Interviewer: The target is a class IV adenylate cyclase from the DPANN group, possibly just one domain of it: MAIETEAKIKINEKEFKNLIKILGKPVFFFQENIIYRLNNGMVRVREENGERIITFKGKRRKSKFKSRSEIEFKTDSGADTLRCFFESFGLSKPFIYSKRRANFNFGKCVVSLDILKGKDYFIEVEGKKENIEKCLKMLGLEKNKIEKRSYPEILQNINS

The starting binder is an antibody Fv: VH: QVQLVQSGAEVKKPGASVKVSCKASGYIFTFNSMHWVRQAPGQGLEWMGETDRRSGSPTYNEKFKGKATMTRDTSTSTAYMELSSLRSEDTAVYYCTIRDNNNPSEDYWGQGTLVTVSS VL: DIVMTQTPLSLSVTPGQPASISCRSSQSLLFSDGLNLLEWYLQKPGQSPKLLIYKASNRGSGVPDRFSGSGSGTGFTLKISRVEAEDVGVYYCFQRRYLPHTFGGGTKLEIK

Here is the predicted structure of the unmutated complex.
């Protein structure tokens, strides 16, 4: 089971355009997400770039950056089959959202620029903690507020 | 410049194992899953499986479950494929390959590793 | 598994003439975003495969414009408007819509 550690930061349009100058020309793709909440984490069904991916994320660890255990695998099972499968476990009323994402290698991190509906821009920097800190400094974001909420929480206006 | 450099050719006896390495240069390893493709002598290409770019979790073609074990080491930007209980029909060239998620017009292939299994 | 059937198995083409290779999948390769998850690769003699076409109709990096892909659903075509000597090799279609991902059997292109 791998550990995912990332910094998520809400950015404005000016910051977004500046980041593109630093990171290079983005290649955006659509990402569709279906989220099922669990007592001990969440399960996500994600469609992106012609792949369907199932992700389990465990409980959040207390830390400066978002950190949680993760299990992930691809599937070619149909969306209706997966919905019925999860409903059979009593997991109903999933949260569904989409976004546009562009990914970059930057330093020793994976950097993602996200555009949600309503012109909400975010950046995510994933990697080891020390590498995230270096990348944020190089991107000019070391003093920006770290968003601790997940996208479902942000979009549902849930305080974390 | 992105390169995938594979370990050298191997000659093995039936029943042995072999571990093929594939070292990625540059940033490409972190963003992309590593795929493995087999080509037996005079034959076409077969997709064997992949390792997830983040977790390293493998997804295998059912044909190769139990035969192949695919792993990755992010700290060295190296992917591995181990073939166990080798038989003569495992004689093939094995390729590692990446499709660039950030630039979908780009693909990268290792040079191939010939594994020869002979009694 | 999705069966990818290529025709012809081989073809011999006079330089400067067109060539056409067909690929048929046993199931639709159309994904929910309206894109067909079909690729074409060329393996030149003694070389690793190289992407020619992705998502059925988009040329890979550095691929000459004499190569074009078309089709949707279950039927796809690779066309070469004017075959050149460097086009010799084996052409493979490949689907990445379903697991396991599968290649077609290959089409060997030779110069007459």
């Amino acid at each position: 089971m791998a550990i995912e550690t990332e910094a998520k930061i809400k950015i404005n349009e000016k910051e977004f355009k500046n980041l593109i100058k630093i990171l290079g020309k983005p290649v955006f793709f659509f990402q569709e997400n279906i989220i099922y909440r669990l007592n001990n984490g969440m399960v996500r069904v994600r469609e992106e770039n012609g792949e369907r991916i199932i992700t389990f994320k465990g409980k959040r660890r207390k830390s400066k950056f978002k950190s949680r255990s993760e299990i992930e695998f691809k599937t070619d099972s149909g969306a209706d089959t997966l919905r019925c499968f999860f409903e059979s476990f009593g997991l109903s009323k999933p949260f569904i959202y989409s976004k546009r994402r562009a990914n970059f290698n930057f330093g020793k991190c994976v950097v993602s620029l996200d555009i949600l509906k309503g012109k909400d821009y975010f950046i995510e920097v994933e990697g080891k903690k020390e590498n995230i800190e270096k990348c944020l400094k190089m991107l000019g974001l070391e003093k920006n507020k770290i968003e601790k909420r997940s996208y479902p929480e942000i979009l549902q206006n849930i305080n974390s | 410049q992105v390169q995938l450099v594979q370990s050298g050719a191997e000659v093995k006896k039936p029943g042995a194992s072999v571990k093929v390495s594939c070292k990625a240069s540059g940033y490409i390893f972190t963003f992309n899953s590593m795929h493995w493709v087999r080509q037996a002598p005079g034959q076409g290409l077969e997709w064997m499986g992949e390792t997830d770019r983040r977790s390293g979790s493998p997804t295998y073609n059912e044909k190769f479950k139990g035969k192949a074990t695919m792993t990755r080491d992010t700290s060295t930007s190296t992917a591995y494929m181990e073939l166990s209980s080798l038989r003569s029909e495992d004689t093939a060239v094995y390729y590692c390959t990446i499709r660039d998620n950030n630039n979908p017009s780009e693909d990268y292939w290792g040079q191939g590793t010939l594994v020869t299994v002979s009694s | 598994d999705i069966v990818m059937t290529q025709t012809p198995l081989s073809l011999s083409v006079t330089p400067g003439q067109p060539a056409s290779i067909s690929c048929r999948s046993s199931q639709s390769l159309l994904f929910s975003d309206g894109l067909n998850l079909l690729e074409w690769y060329l393996q030149k003699p003694g070389q690793s495969p190289k992407l020619l076409i992705y998502k059925a109709s988009n040329r890979g990096s550095g691929v000459p414009d004499r190569f074009s892909g078309s089709g949707s659903g279950t039927g796809f075509t690779l066309k070469i408007s004017r075959v050149e000597a460097e086009d010799v090799g084996v052409y493979y279609c490949f689907q990445r819509r379903y697991l396991p991902h599968t290649f077609g059997g290959g089409t060997k292109l030779e110069i007459k």

Where do they meet?

Designer: Mostly on target strands rich in glutamate. Binder residues carry HC for heavy chain or LC for light chain, numbered sequentially along each chain. Every structure and outcome here reflects a computed view of the interface, and none is a laboratory measurement.

HC Arg54 forms salt bridges with target Glu70 and Glu126, and HC Glu50 with target Lys74. HC Tyr27 and Phe31 rest on target Asn105, with the phenylalanine also covering Val110. The first LC binding loop lies against target Glu47, Gly50 and Glu51, and the third meets target Asp76. Each variant is compared with the baseline, the best design so far.

Interviewer: What happens with HC T30S, F31Q and R54I together?

Designer: That variant is expected to reduce affinity. It has no reliable pose, so I can only reason from the old contacts. HC Thr30 has no steady partner, but isoleucine cannot replace the salt bridges of HC Arg54, and glutamine lacks the ring of HC Phe31. Either loss could matter.

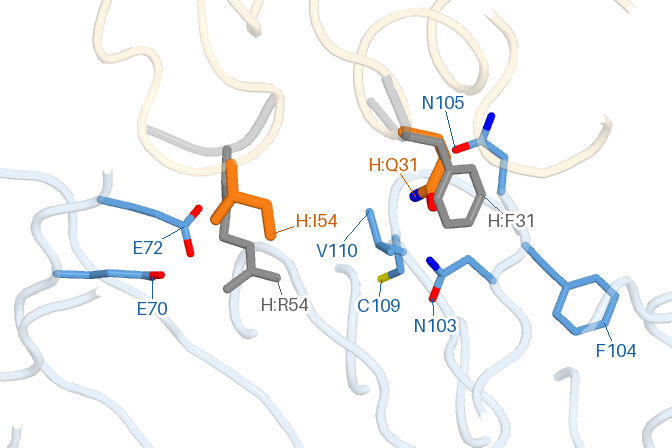
HC R54I and F31Q are overlaid on the earlier pose near target Glu70, Asn105 and Val110, with old side chains gray, new ones orange and target residues blue. In every panel, a dashed line is a polar contact in that particular model; the text counts only contacts that most of the models share.

Interviewer: And HC F31H alone?

Designer: Predicted affinity drops. Histidine is smaller and more polar than phenylalanine, and in this background it may cover target Asn105 and Val110 less well. Its own contacts are too uncertain to describe.

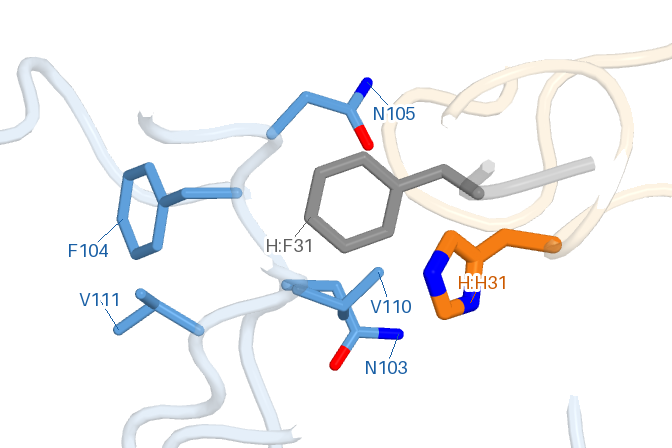
HC F31H is shown beside target Asn103, Asn105 and Val110.

Interviewer: What about HC S55A?

Designer: It is expected to reduce affinity. The serine, in the second HC loop, only grazes target Glu72, and the alanine variant cannot be placed with confidence. The hydroxyl may be useful, but so faint a contact doesn't explain the result.

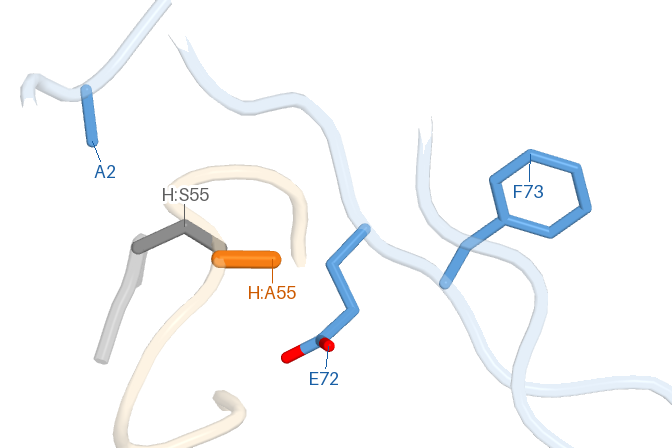
HC S55A is overlaid on the earlier pose near target Ala2, Glu72 and Phe73.

Interviewer: How does HC D52N fare in that same loop?

Designer: This substitution is expected to enhance affinity, and it enters the baseline. Aspartate hardly meets target Glu72, whereas asparagine sits against it and hydrogen-bonds to its backbone. HC Ser55 gains a bond to that backbone too. The likely reason is that the amide removes a negative charge beside a glutamate and supplies a hydrogen-bond donor, with little change in size.

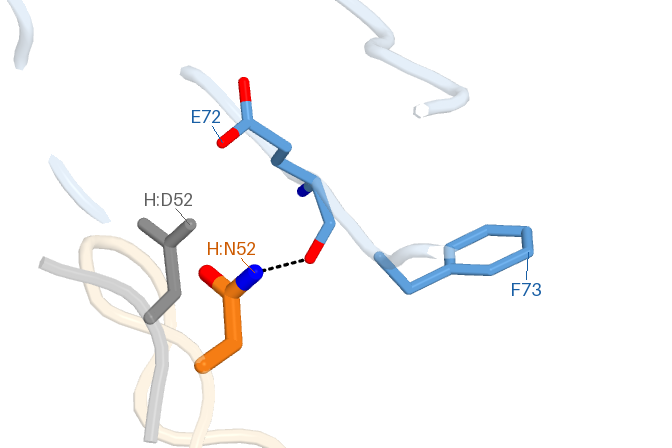
HC D52N appears with target Glu72 and Phe73.

Interviewer: Suppose HC S55N and N101D are combined with LC F31Y.

Designer: A large reduction in affinity is expected, and no dependable pose emerges. In the baseline, HC Ser55 bonds to the target Glu72 backbone, HC Asn101 brushes target Asn103, and LC Phe31 lies on target Glu47, Gly50 and Glu51. Larger side chains might disturb that fit, or the aspartate might be repelled by the acidic surface. The effects can't be separated.

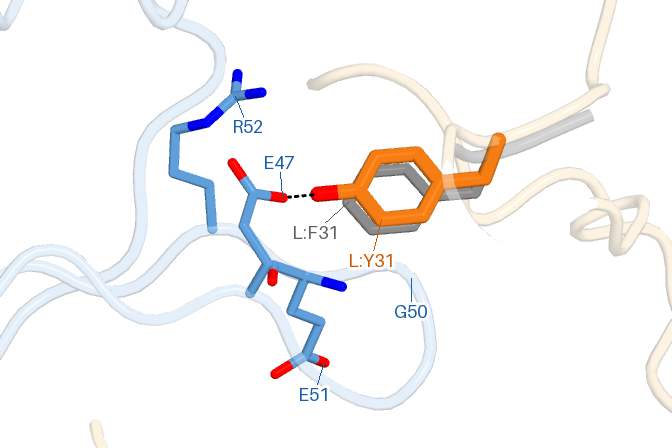
LC F31Y is drawn among target Glu47, Gly50, Glu51 and Arg52.

Interviewer: What does LC L37R do?

Designer: It is expected to reduce affinity sharply. Leucine rests on target Gly50, where the absence of a side chain lets it approach the backbone. Arginine has no trustworthy placement, but I suspect a long, charged group fits that spot poorly, even with glutamates nearby.

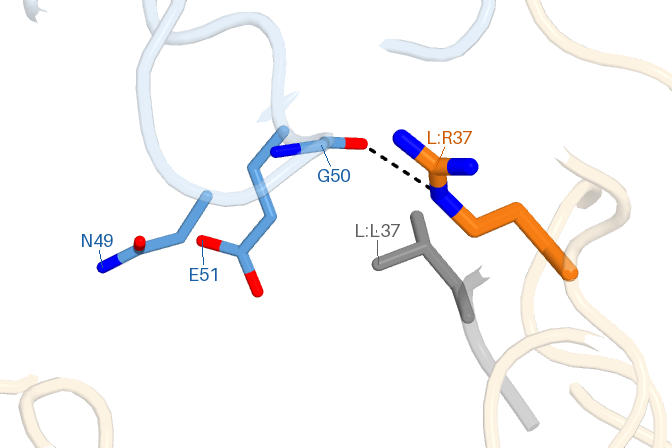
LC L37R is shown by target Asn49, Gly50 and Glu51.

Interviewer: And HC Y27S and F31W with LC F31H?

Designer: Modelled affinity falls a long way. All of these alter aromatic contacts: HC Tyr27 on target Asn105, HC Phe31 now on target Val110 and Glu126, and LC Phe31 around target Gly50. One ring is removed, one enlarged and one made more polar. Without a credible pose, I can't say which matters most.

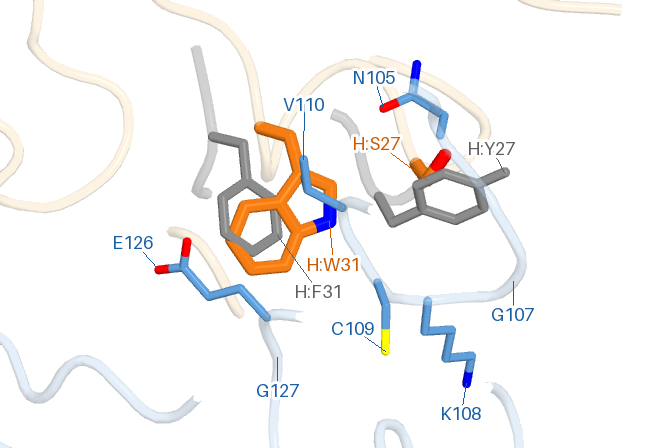
HC F31W and Y27S appear near target Asn105, Val110 and Glu126.

Interviewer: What comes of HC N101R, in the third HC loop?

Designer: Enhanced affinity is expected, so this becomes the baseline. Where asparagine just skims target Asn103, arginine reaches target Glu48 and forms a salt bridge. Here the added positive charge has a definite partner, which plausibly explains the gain. Other contacts shift as well: HC Ile28 settles on target Lys108, Cys109 and Val110, while HC Tyr27 leaves target Asn105, HC Phe31 leaves target Glu126, and HC Asn52 loses its backbone bond.

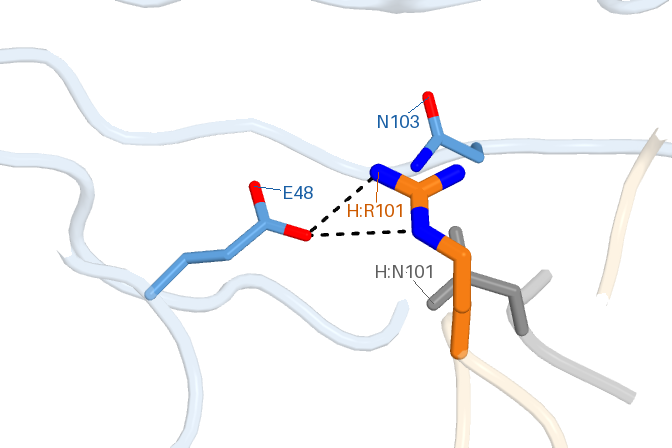
HC N101R is drawn with target Glu48 and Asn103.

Interviewer: How about LC D33R?

Designer: Expected affinity is essentially unchanged, and the baseline keeps its aspartate. That residue scarcely reaches target Gly50, while arginine lies on target Phe30 and pairs with target Glu32. Hydrogen bonds also appear from HC Asn102 to target Asn105 and from LC Lys55 to target Asn49. However, HC Ile28 loses its hold on target Lys108, Cys109 and Val110, so gains and losses may cancel.

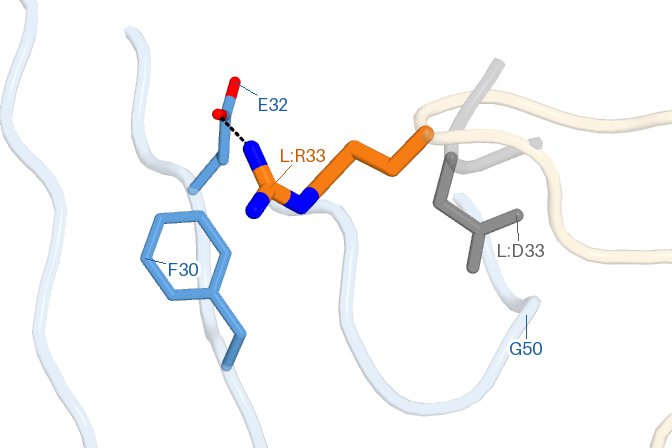
LC D33R is shown with target Phe30, Glu32 and Gly50.

Interviewer: Take HC N102Y and N103K together with LC R97T.

Designer: The combination is expected to reduce affinity greatly, and its pose is unresolved. In the baseline, HC Asn102 fits against target Asn103 and bonds to its backbone, an arrangement a bulky tyrosine could disrupt. HC Asn103 has no stable contact. LC Arg97 sits near target Arg52, so threonine should relieve some repulsion, but any such benefit appears outweighed.

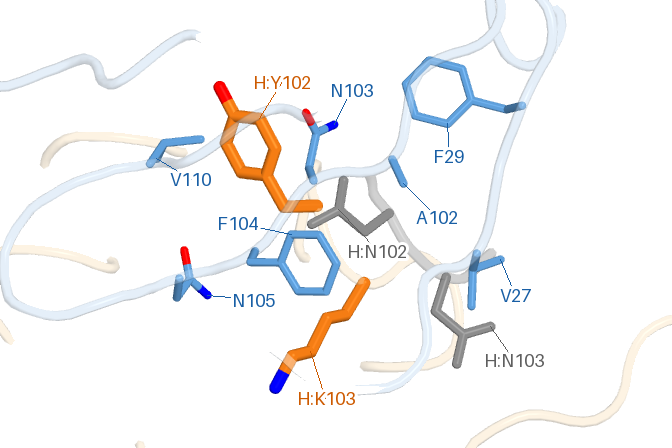
HC N102Y and N103K appear near target Val27, Phe29 and Asn103.

Interviewer: What about HC I28V and F31H with LC D33R?

Designer: This variant is expected to enhance affinity greatly, and all three substitutions join the baseline. HC Val28 keeps the isoleucine's contacts with target Cys109 and Val110, gives up Lys108, and bonds through its own backbone to target Asn105. HC His31 covers target Asn103 and Val110, as phenylalanine does just before the substitution. LC Arg33 reaches target Phe30, this time without a salt bridge.

Elsewhere, HC Asn52 regains its bond to the target Glu72 backbone as HC Ser55 loses its own. HC Asn103 meets target Val27, LC Ser32 bonds to target Arg52, and HC Arg54 gives up a salt bridge to target Glu4.

On earlier baselines, HC F31H alone is unfavorable and LC D33R neutral. Perhaps the smaller valine lets the loop seat differently, but I28V is never tested alone, so the credit belongs to the combination.

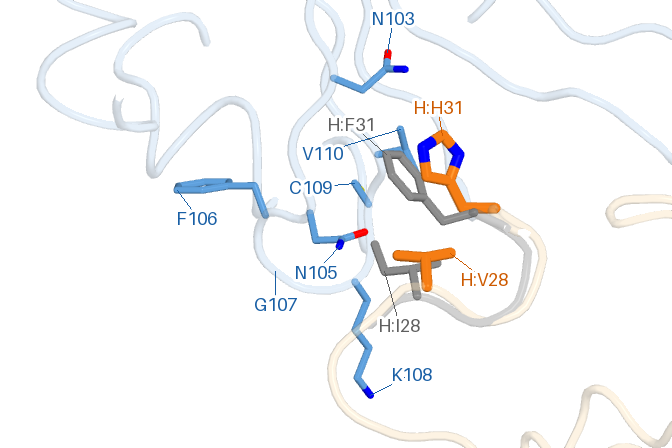
HC I28V and F31H are drawn against target Asn103, Asn105, Cys109 and Val110.

Interviewer: What follows from HC V28N?

Designer: Much lower affinity is predicted. Asparagine still touches target Val110, but the contact with Cys109 and the backbone bond to Asn105 are gone. HC His31 also slips off target Asn103, and new HC Asn102 contacts with target Phe104 and Asn105 evidently don't compensate. A polar amide seems a poor match for this small nonpolar patch.

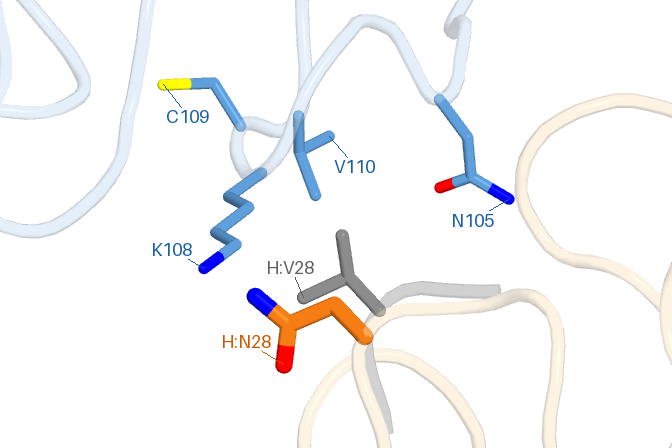
HC V28N is shown beside target Asn105, Lys108, Cys109 and Val110.

Interviewer: And HC H31Q and N52K plus LC Y98V?

Designer: Together they are expected to reduce affinity substantially. HC Gln31 keeps target Val110 but loses Asn103. HC Lys52 leans on target Phe73 instead of bonding to the Glu72 backbone, and LC Val98 hardly reaches target Asp76, where tyrosine rests. Each gives up a contact, so all may contribute.

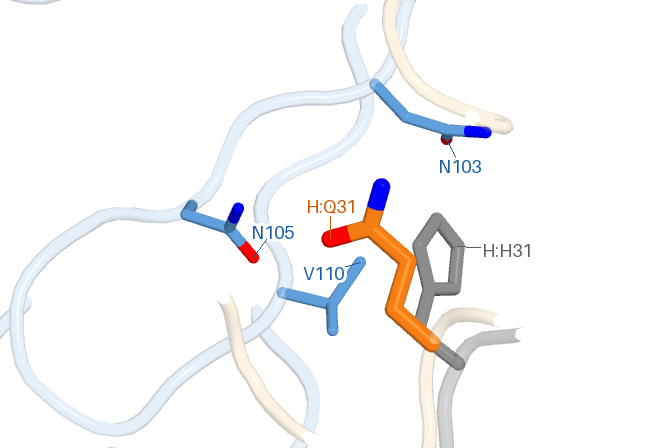
HC H31Q appears with target Asn103, Asn105 and Val110.

Interviewer: How does HC G26R do with LC F31G and L37V?

Designer: A steep loss of affinity is expected. Glycine removes the LC Phe31 ring from target Glu47, Gly50 and Arg52, although LC Val37 preserves leucine's contact with Gly50. HC Gly26 only brushes target Asn105, and arginine there brings its charge close to target Lys128. HC Val28 also loses target Asn105 and Val110. Lost packing and repulsion are both plausible causes.

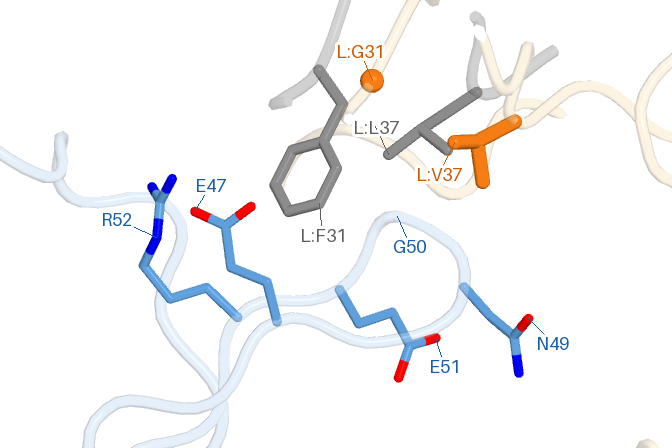
LC F31G and L37V are drawn near target Glu47, Gly50 and Arg52.

Interviewer: Which design comes out best overall?

Designer: The one carrying HC I28V, F31H, D52N and N101R with LC D33R. Its interface is confidently modelled, and its expected affinity is far above that of the start. Its sequence is: VH: QVQLVQSGAEVKKPGASVKVSCKASGYVFTHNSMHWVRQAPGQGLEWMGETNRRSGSPTYNEKFKGKATMTRDTSTSTAYMELSSLRSEDTAVYYCTIRDRNNPSEDYWGQGTLVTVSS VL: DIVMTQTPLSLSVTPGQPASISCRSSQSLLFSRGLNLLEWYLQKPGQSPKLLIYKASNRGSGVPDRFSGSGSGTGFTLKISRVEAEDVGVYYCFQRRYLPHTFGGGTKLEIK

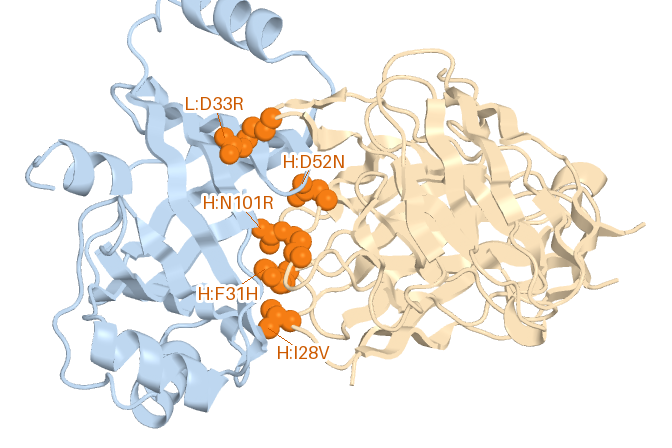
The whole final complex shows the target in pale blue and the binder in pale orange, with side chains that differ from the start as orange spheres.

Interviewer: So what does this target want from a binder?

Designer: The predictions favor charges with specific partners: HC Arg101 for target Glu48, HC Arg53 for Glu72, HC Arg54 for Glu70 and Glu126, and HC Glu50 for Lys74. At HC 52 they prefer a neutral amide to an acid. They also favor a small nonpolar residue at HC 28 against target Cys109 and Val110, and a ring at HC 31, where histidine succeeds only in combination. On the light chain, the favored design keeps LC Phe31 and Leu37 around target Gly50, LC Arg33 on target Phe30, and LC Tyr98 and Leu99 on target Asp76.

Single substitutions argue against asparagine at HC 28, alanine at HC 55 and arginine at LC 37. Combined ones suggest, less firmly, avoiding the removal of contact rings or added bulk at HC 102. Although the site is acidic, extra positive charge is not predicted to help everywhere: the side chain also has to fit.